# Designing a minibinder for a DNA polymerase beta domain protein

The target is the DNA polymerase beta domain protein region from Pyrodictiaceae.

Target sequence: MSTARFMIERLRRLLAWRRYAAIVAEAAREALGEVEVYVIGGAAEGRLTALSDLDVLLVLPWEPRPEEHGRISRMVYEKAVEKGLPWDYPLNLHIAGPESRREYERLAKRMIRIL

Starting binder sequence: DAIEELQDRFRELRRNPDAADELADLLAELKRSGIDPEFLRKFLSRVENRVRFLDAAERRERERGRSGPSSREVSAHLSAYRGLESRAREILAQ

Predicted complex (target, then binder):
Amino acid sequence: MSTARFMIERLRRLLAWRRYAAIVAEAAREALGEVEVYVIGGAAEGRLTALSDLDVLLVLPWEPRPEEHGRISRMVYEKAVEKGLPWDYPLNLHIAGPESRREYERLAKRMIRIL
Amino acid sequence: DAIEELQDRFRELRRNPDAADELADLLAELKRSGIDPEFLRKFLSRVENRVRFLDAAERRERERGRSGPSSREVSAHLSAYRGLESRAREILAQ
């Protein structure tokens, strides 16, 4: 695949981020139960480029320990792929609880609630 | 600067799995130059996330009985990111 074609296709998928964020949100609900889902970063702030990631924040009702983040992410990724998220979608998951979400709220200019 | 180059090469890796070795070499150089350890840990976390995502995708392809070009692409990317993950962990442990 040429670089130009790769960049165009990647950008098209990123511009459709609301659709893919919805897939991730449903995957998170099915995998984790009670969870809030937000889009943050470049998508939320209207500054996506072809090189951007889609940043999705998952907020659990308890504060997960840092060593649990990998397991939680994997559960959501597995369900999202099952629901049709493309394997090459540039998704970046962030895991938080009631305390750690405050740092995201402090640093993020925008947070768009999906779930 | 060197941080920006690292991030650009990481983005290139999504298109070209062959870039993994050069990226690992750059990471080792940044570690030796004394770059902020927190930046390197966050970078490793991004690599680990990518490995988890690709691992899930590869398992899905296998469960569906697929062995075509898409399956080979997933496996190639997963192999490259696992190599990068292993290399990055060694570098950060030094």

All structures and effects described here come from computation, not from experiment.

## R15Q

Would R15Q strengthen the binder's grip on the target?

Prediction: Yes, by a large margin, and this variant becomes the running best. In the binder's first helix, both arginine and glutamine rest against target F6. Binder E12 gains contact with target L51, while binder R11 loses its hydrogen bond to the L51 backbone. These shifts hardly explain the gain, though shedding a positive charge near target R10 may help.

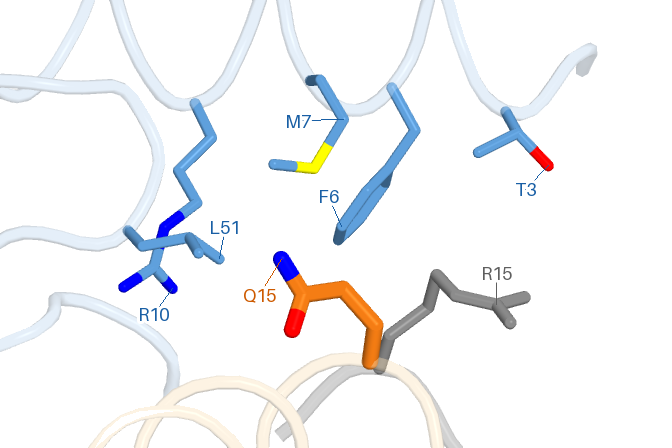
R15Q beside target F6, M7, R10 and L51, with the old side chain gray, the new one orange and target residues blue. Only one of the repeated predictions is pictured each time, with dashes for its possible hydrogen bonds; the discussion ignores those that don't recur across predictions.

## R11I

What's the binding outcome of R11I?

Prediction: A large reduction, so R11 stays. This first-helix arginine only grazes target R10 and L51, whereas isoleucine settles against M7 and L51. Elsewhere, binder N49 and R50 gain hydrogen bonds, but binder R14 loses one to the target Y89 backbone, and binder N49 and E12 leave target Y77 and L51. The new hydrophobic contact may come at the price of a less favorable overall fit.

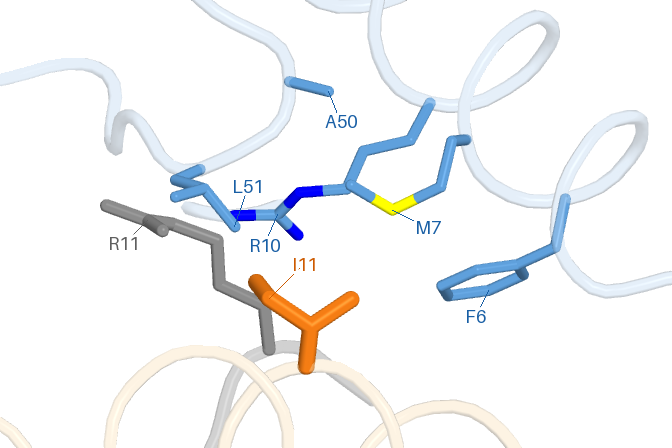
R11I near target M7, R10 and L51, with the old binder laid onto the new pose.

## R52E

What does R52E do to binding?

Prediction: It strengthens binding and is carried forward. In the binder's third helix, R52 lies against target G70 and Y77, close to the like charge of target R74. Glutamate keeps the Y77 contact and forms a salt bridge with R74, as binder D55 now does too. Turning repulsion into attraction probably explains the gain, even though binder R59 ends up near R74.

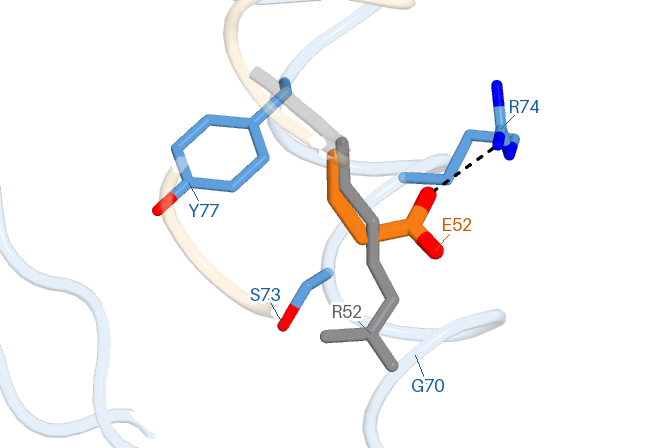
R52E with target G70, S73, R74 and Y77.

## R14Y and F53W

Is the variant with R14Y and F53W an improvement on the running best?

Prediction: No, it is a large step backward, with no reliable bound arrangement, and both replacements are dropped. In the running best, binder R14 pairs with target D53 and leans on P90, while third-helix F53 nestles among target Y77, V81, L85 and W87. Tyrosine cannot form the salt bridge and tryptophan may crowd the hydrophobic patch, but their effects cannot be separated.

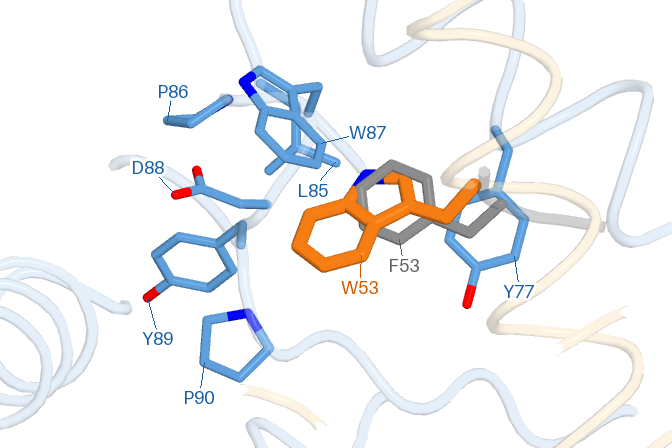
F53W among target Y77, L85, W87 and Y89.

## R46M and H77R

In which direction do R46M and H77R push binding?

Prediction: Sharply downward, and neither is kept. Binder R46, in the third helix, only brushes target D53, and binder H77, in the fourth, lies against target W87. The variant cannot be placed on the target with confidence. Losing a positive charge near D53 or a ring beside W87 could each be responsible.

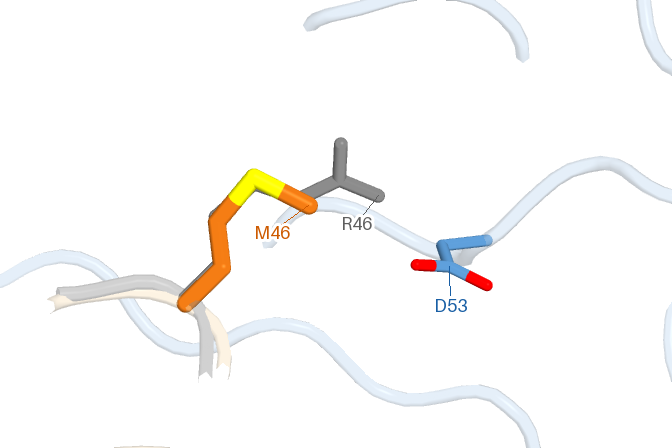
R46M near target D53, with the variant laid onto the earlier design's pose.

## S70E

Is the S70E variant likely to gain or lose affinity?

Prediction: Likely neither, and serine stays. From the binder's fourth helix, S70 makes only glancing contact with target W87. The longer glutamate rests against it and adds a hydrogen bond, perhaps one too exposed to water to be worth much.

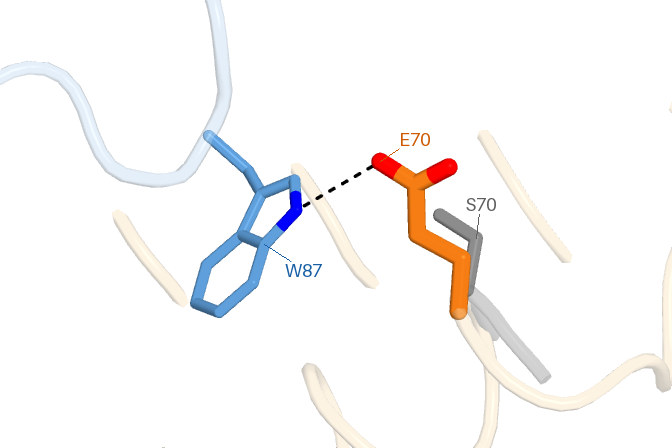
S70E next to target W87.

## E63R and V74I

Would E63R and V74I together tighten the grip?

Prediction: Yes, they strengthen binding, and both join the running best. Binder E63, in the third helix, has no lasting target contact, but arginine there forms salt bridges with target E78 and E82. Nearby binder R60 gains a salt bridge with E82 and a hydrogen bond to the target V81 backbone. In the fourth helix, the slightly larger isoleucine touches target W87 just as valine does. Charge matching is a plausible reason, but neither replacement is tested alone.

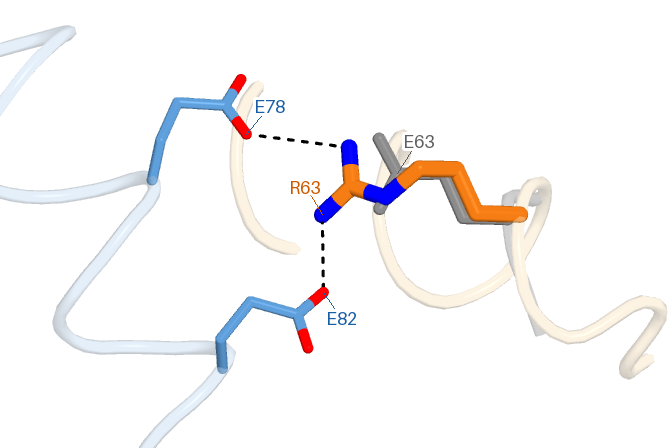
E63R facing target E78 and E82.

## F53Q

What's the binding outcome of F53Q?

Prediction: A reduction, so phenylalanine stays. Binder F53 contacts target Y77, V81, L85 and W87. Glutamine keeps only the packing on Y77 and hydrogen bonds to the backbone of target P86, W87 and Y89. Other contacts reshuffle, with binder R46 replacing R50 as a partner of target D53. The new hydrogen bonds apparently do not make up for removing a ring from a hydrophobic patch.

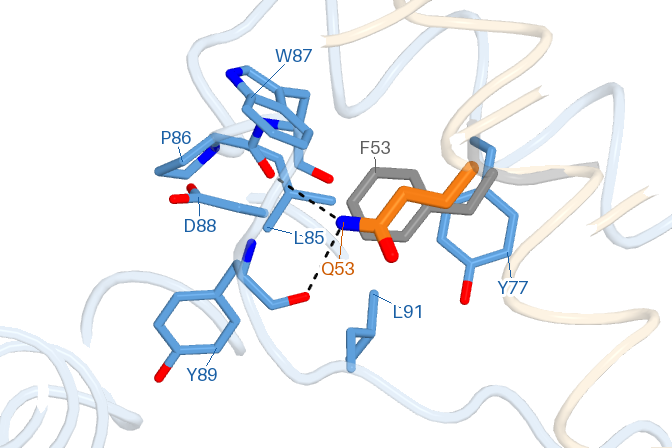
F53Q with target Y77, P86, W87 and Y89.

## D18A and F53Q

What do D18A and F53Q do to binding?

Prediction: They weaken it greatly, leaving no dependable model of the complex, and are set aside. Binder D18, in the second helix, has no stable target contact, while F53Q again removes the ring from the patch around target Y77 and W87. The result is poorer than with F53Q alone, which suggests an added cost from D18A that the contacts do not explain.

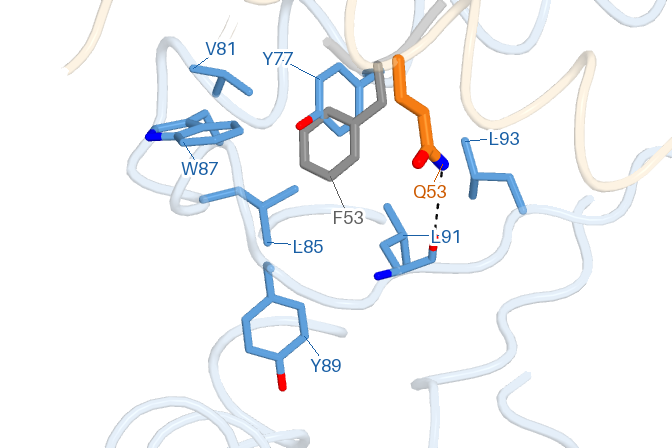
F53Q near target Y77, V81, L85 and W87.

## E52M

Does the E52M variant improve on the running best?

Prediction: No, it is a step backward, and E52 stays. Methionine spreads over target G70, S73, R74 and Y77 but gives up glutamate's salt bridge with R74. Binder R60 also loses its bridge to target E82. Since glutamate outperforms both arginine and methionine here, a negative charge seems to matter more than broad contact.

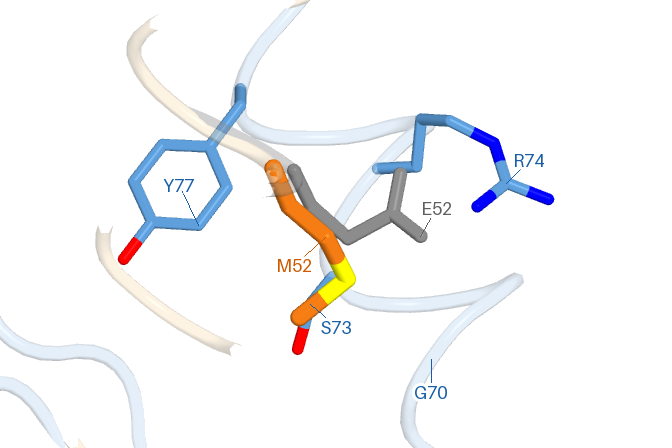
E52M against target G70, S73, R74 and Y77.

## F53Q and S70E

Which way do F53Q and S70E push binding?

Prediction: Downward, so the running best is unchanged. Binder Q53 touches target Y77 and W87 and hydrogen bonds to the backbone of P86, W87 and Y89, but lacks phenylalanine's contacts with V81 and L85. Binder E70 adds a hydrogen bond to W87 that serine does not make. The outcome resembles F53Q alone, consistent with S70E having little effect.

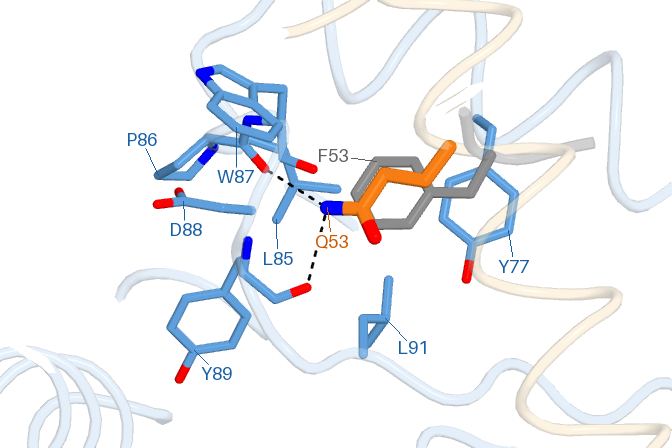
F53Q alongside target Y77, P86, W87 and Y89.

## L13V and F53Q

Is the variant with L13V and F53Q likely to gain or lose affinity?

Prediction: Likely to lose a great deal, with no convincing bound position, and it is discarded. Binder L13 makes no persistent target contact, so nothing at the interface explains a drop beyond that from losing the F53 ring alone. Valine is smaller and less suited to helices, and might unsettle the binder's first helix.

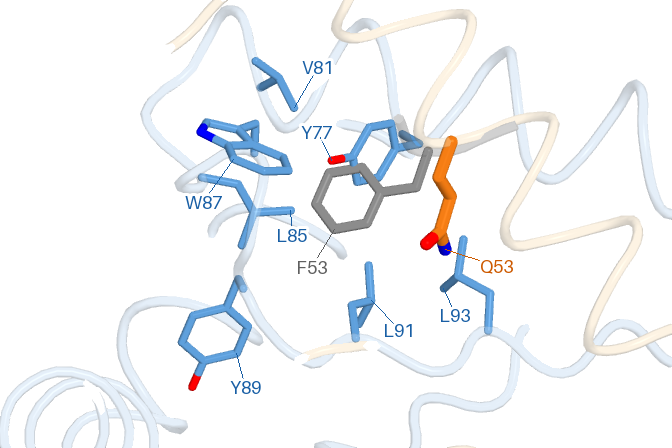
F53Q by target Y77, V81, L85 and W87.

## E58D

Would E58D strengthen the binder's hold?

Prediction: No, binding stays roughly where it was, and E58 remains. Neither acidic side chain engages the target steadily from this third-helix position. Elsewhere, gains and losses may cancel: binder F53 reaches target L91, for example, while binder R63 loses its salt bridge with target E78.

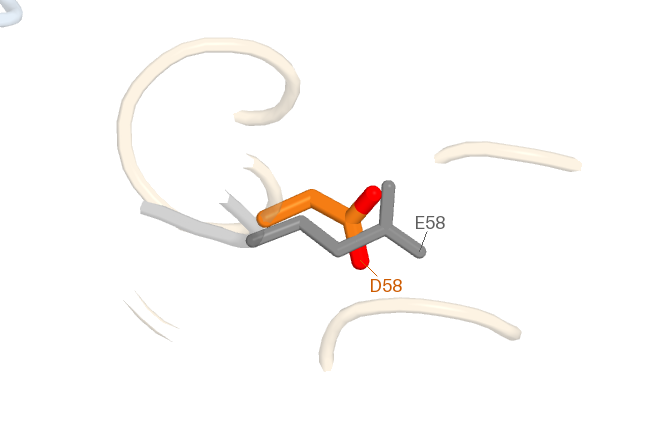
E58D, with no target residue close enough to be drawn.

## K42Q and F53Q

What's the binding outcome of K42Q with F53Q?

Prediction: A large reduction, with no trustworthy placement on the target, so neither is adopted. Binder K42, in the third helix, forms a salt bridge with target E103, which neutral glutamine cannot do. Because this variant fares worse than F53Q alone, that bridge may matter, at least once the F53 ring is gone.

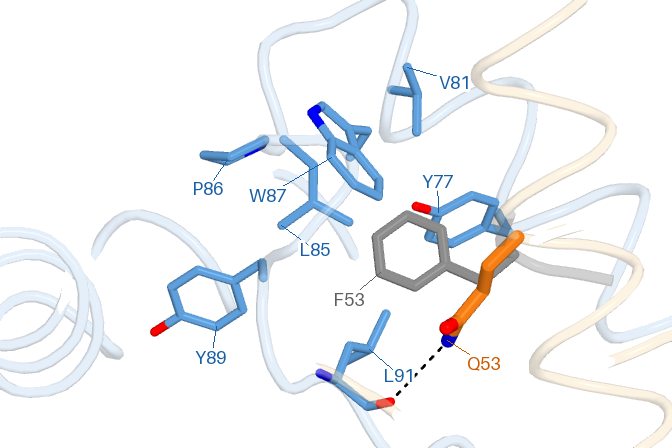
F53Q amid target Y77, V81, L85 and W87.

## F53Q and H77R

What do F53Q and H77R do to binding?

Prediction: They weaken it greatly and are not carried forward. Of phenylalanine's partners, binder Q53 retains only target Y77, and it lacks the backbone hydrogen bonds seen with F53Q alone. Binder R77 still lies on target W87, as histidine does, but binder R60 loses its bridge to target E82. Both variants containing H77R fare very poorly, hinting that histidine suits this spot, although H77R is never tested by itself.

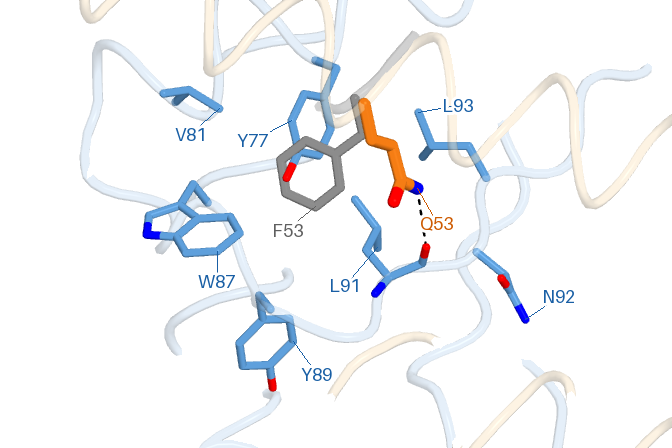
F53Q near target Y77, V81, W87 and Y89.

## S70I

Is the S70I variant an improvement on the running best?

Prediction: No, the two are roughly equal, and serine is retained. Like serine, isoleucine only skims target W87. With glutamate also making little difference, binder position 70 appears to be a tolerant spot at the edge of the interface.

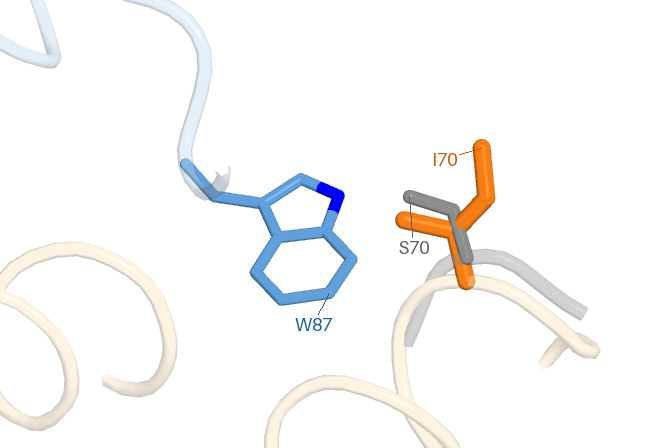
S70I beside target W87.

## The final design

The overall best carries R15Q, R52E, E63R and V74I. It is predicted to bind far better than the starting design, with a confidently modelled interface.

Final binder sequence: DAIEELQDRFRELRQNPDAADELADLLAELKRSGIDPEFLRKFLSRVENRVEFLDAAERRERRRGRSGPSSREISAHLSAYRGLESRAREILAQ

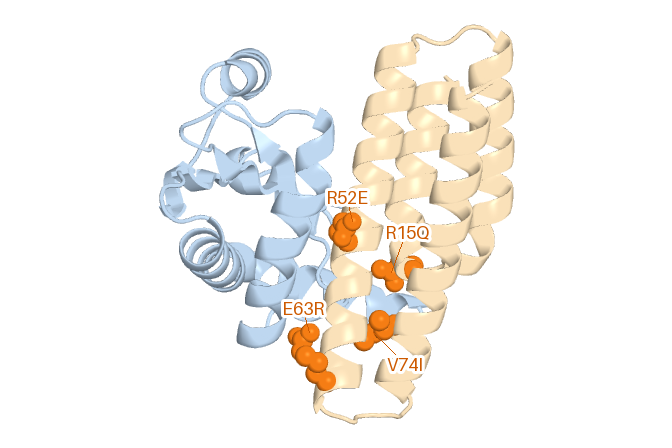
The whole final complex, with the target pale blue, the binder pale orange and the side chains that differ from the start as orange spheres.

## What does this target want from a binder?

The predictions favor a hydrophobic center with matched charges around it. Binder F53 covers target Y77, V81, L85 and W87, while binder L54, A57, E73, I74 and H77 gather around W87. Phenylalanine is the preferred side chain at position 53, as every variant replacing it is predicted to bind worse.

Around this center, the predictions favor glutamate at binder position 52, opposite target R74, and arginines at 59, 60 and 63, opposite target E78 and E82. The modelled interface also pairs binder R14 and R50 with target D53 and binder K42 with target E103, while binder N49 hydrogen bonds to target S73, Y77 and the L93 backbone. Beside target F6, neutral glutamine is favored over arginine at binder position 15.

The predictions argue against isoleucine at binder position 11, arginine or methionine at 52, glutamine at 53 and, less certainly, arginine at 77. The replacements tried at 58 and 70 make little difference. Extra contacts alone are a poor guide, since several variants add hydrogen bonds or packing without any predicted gain in binding.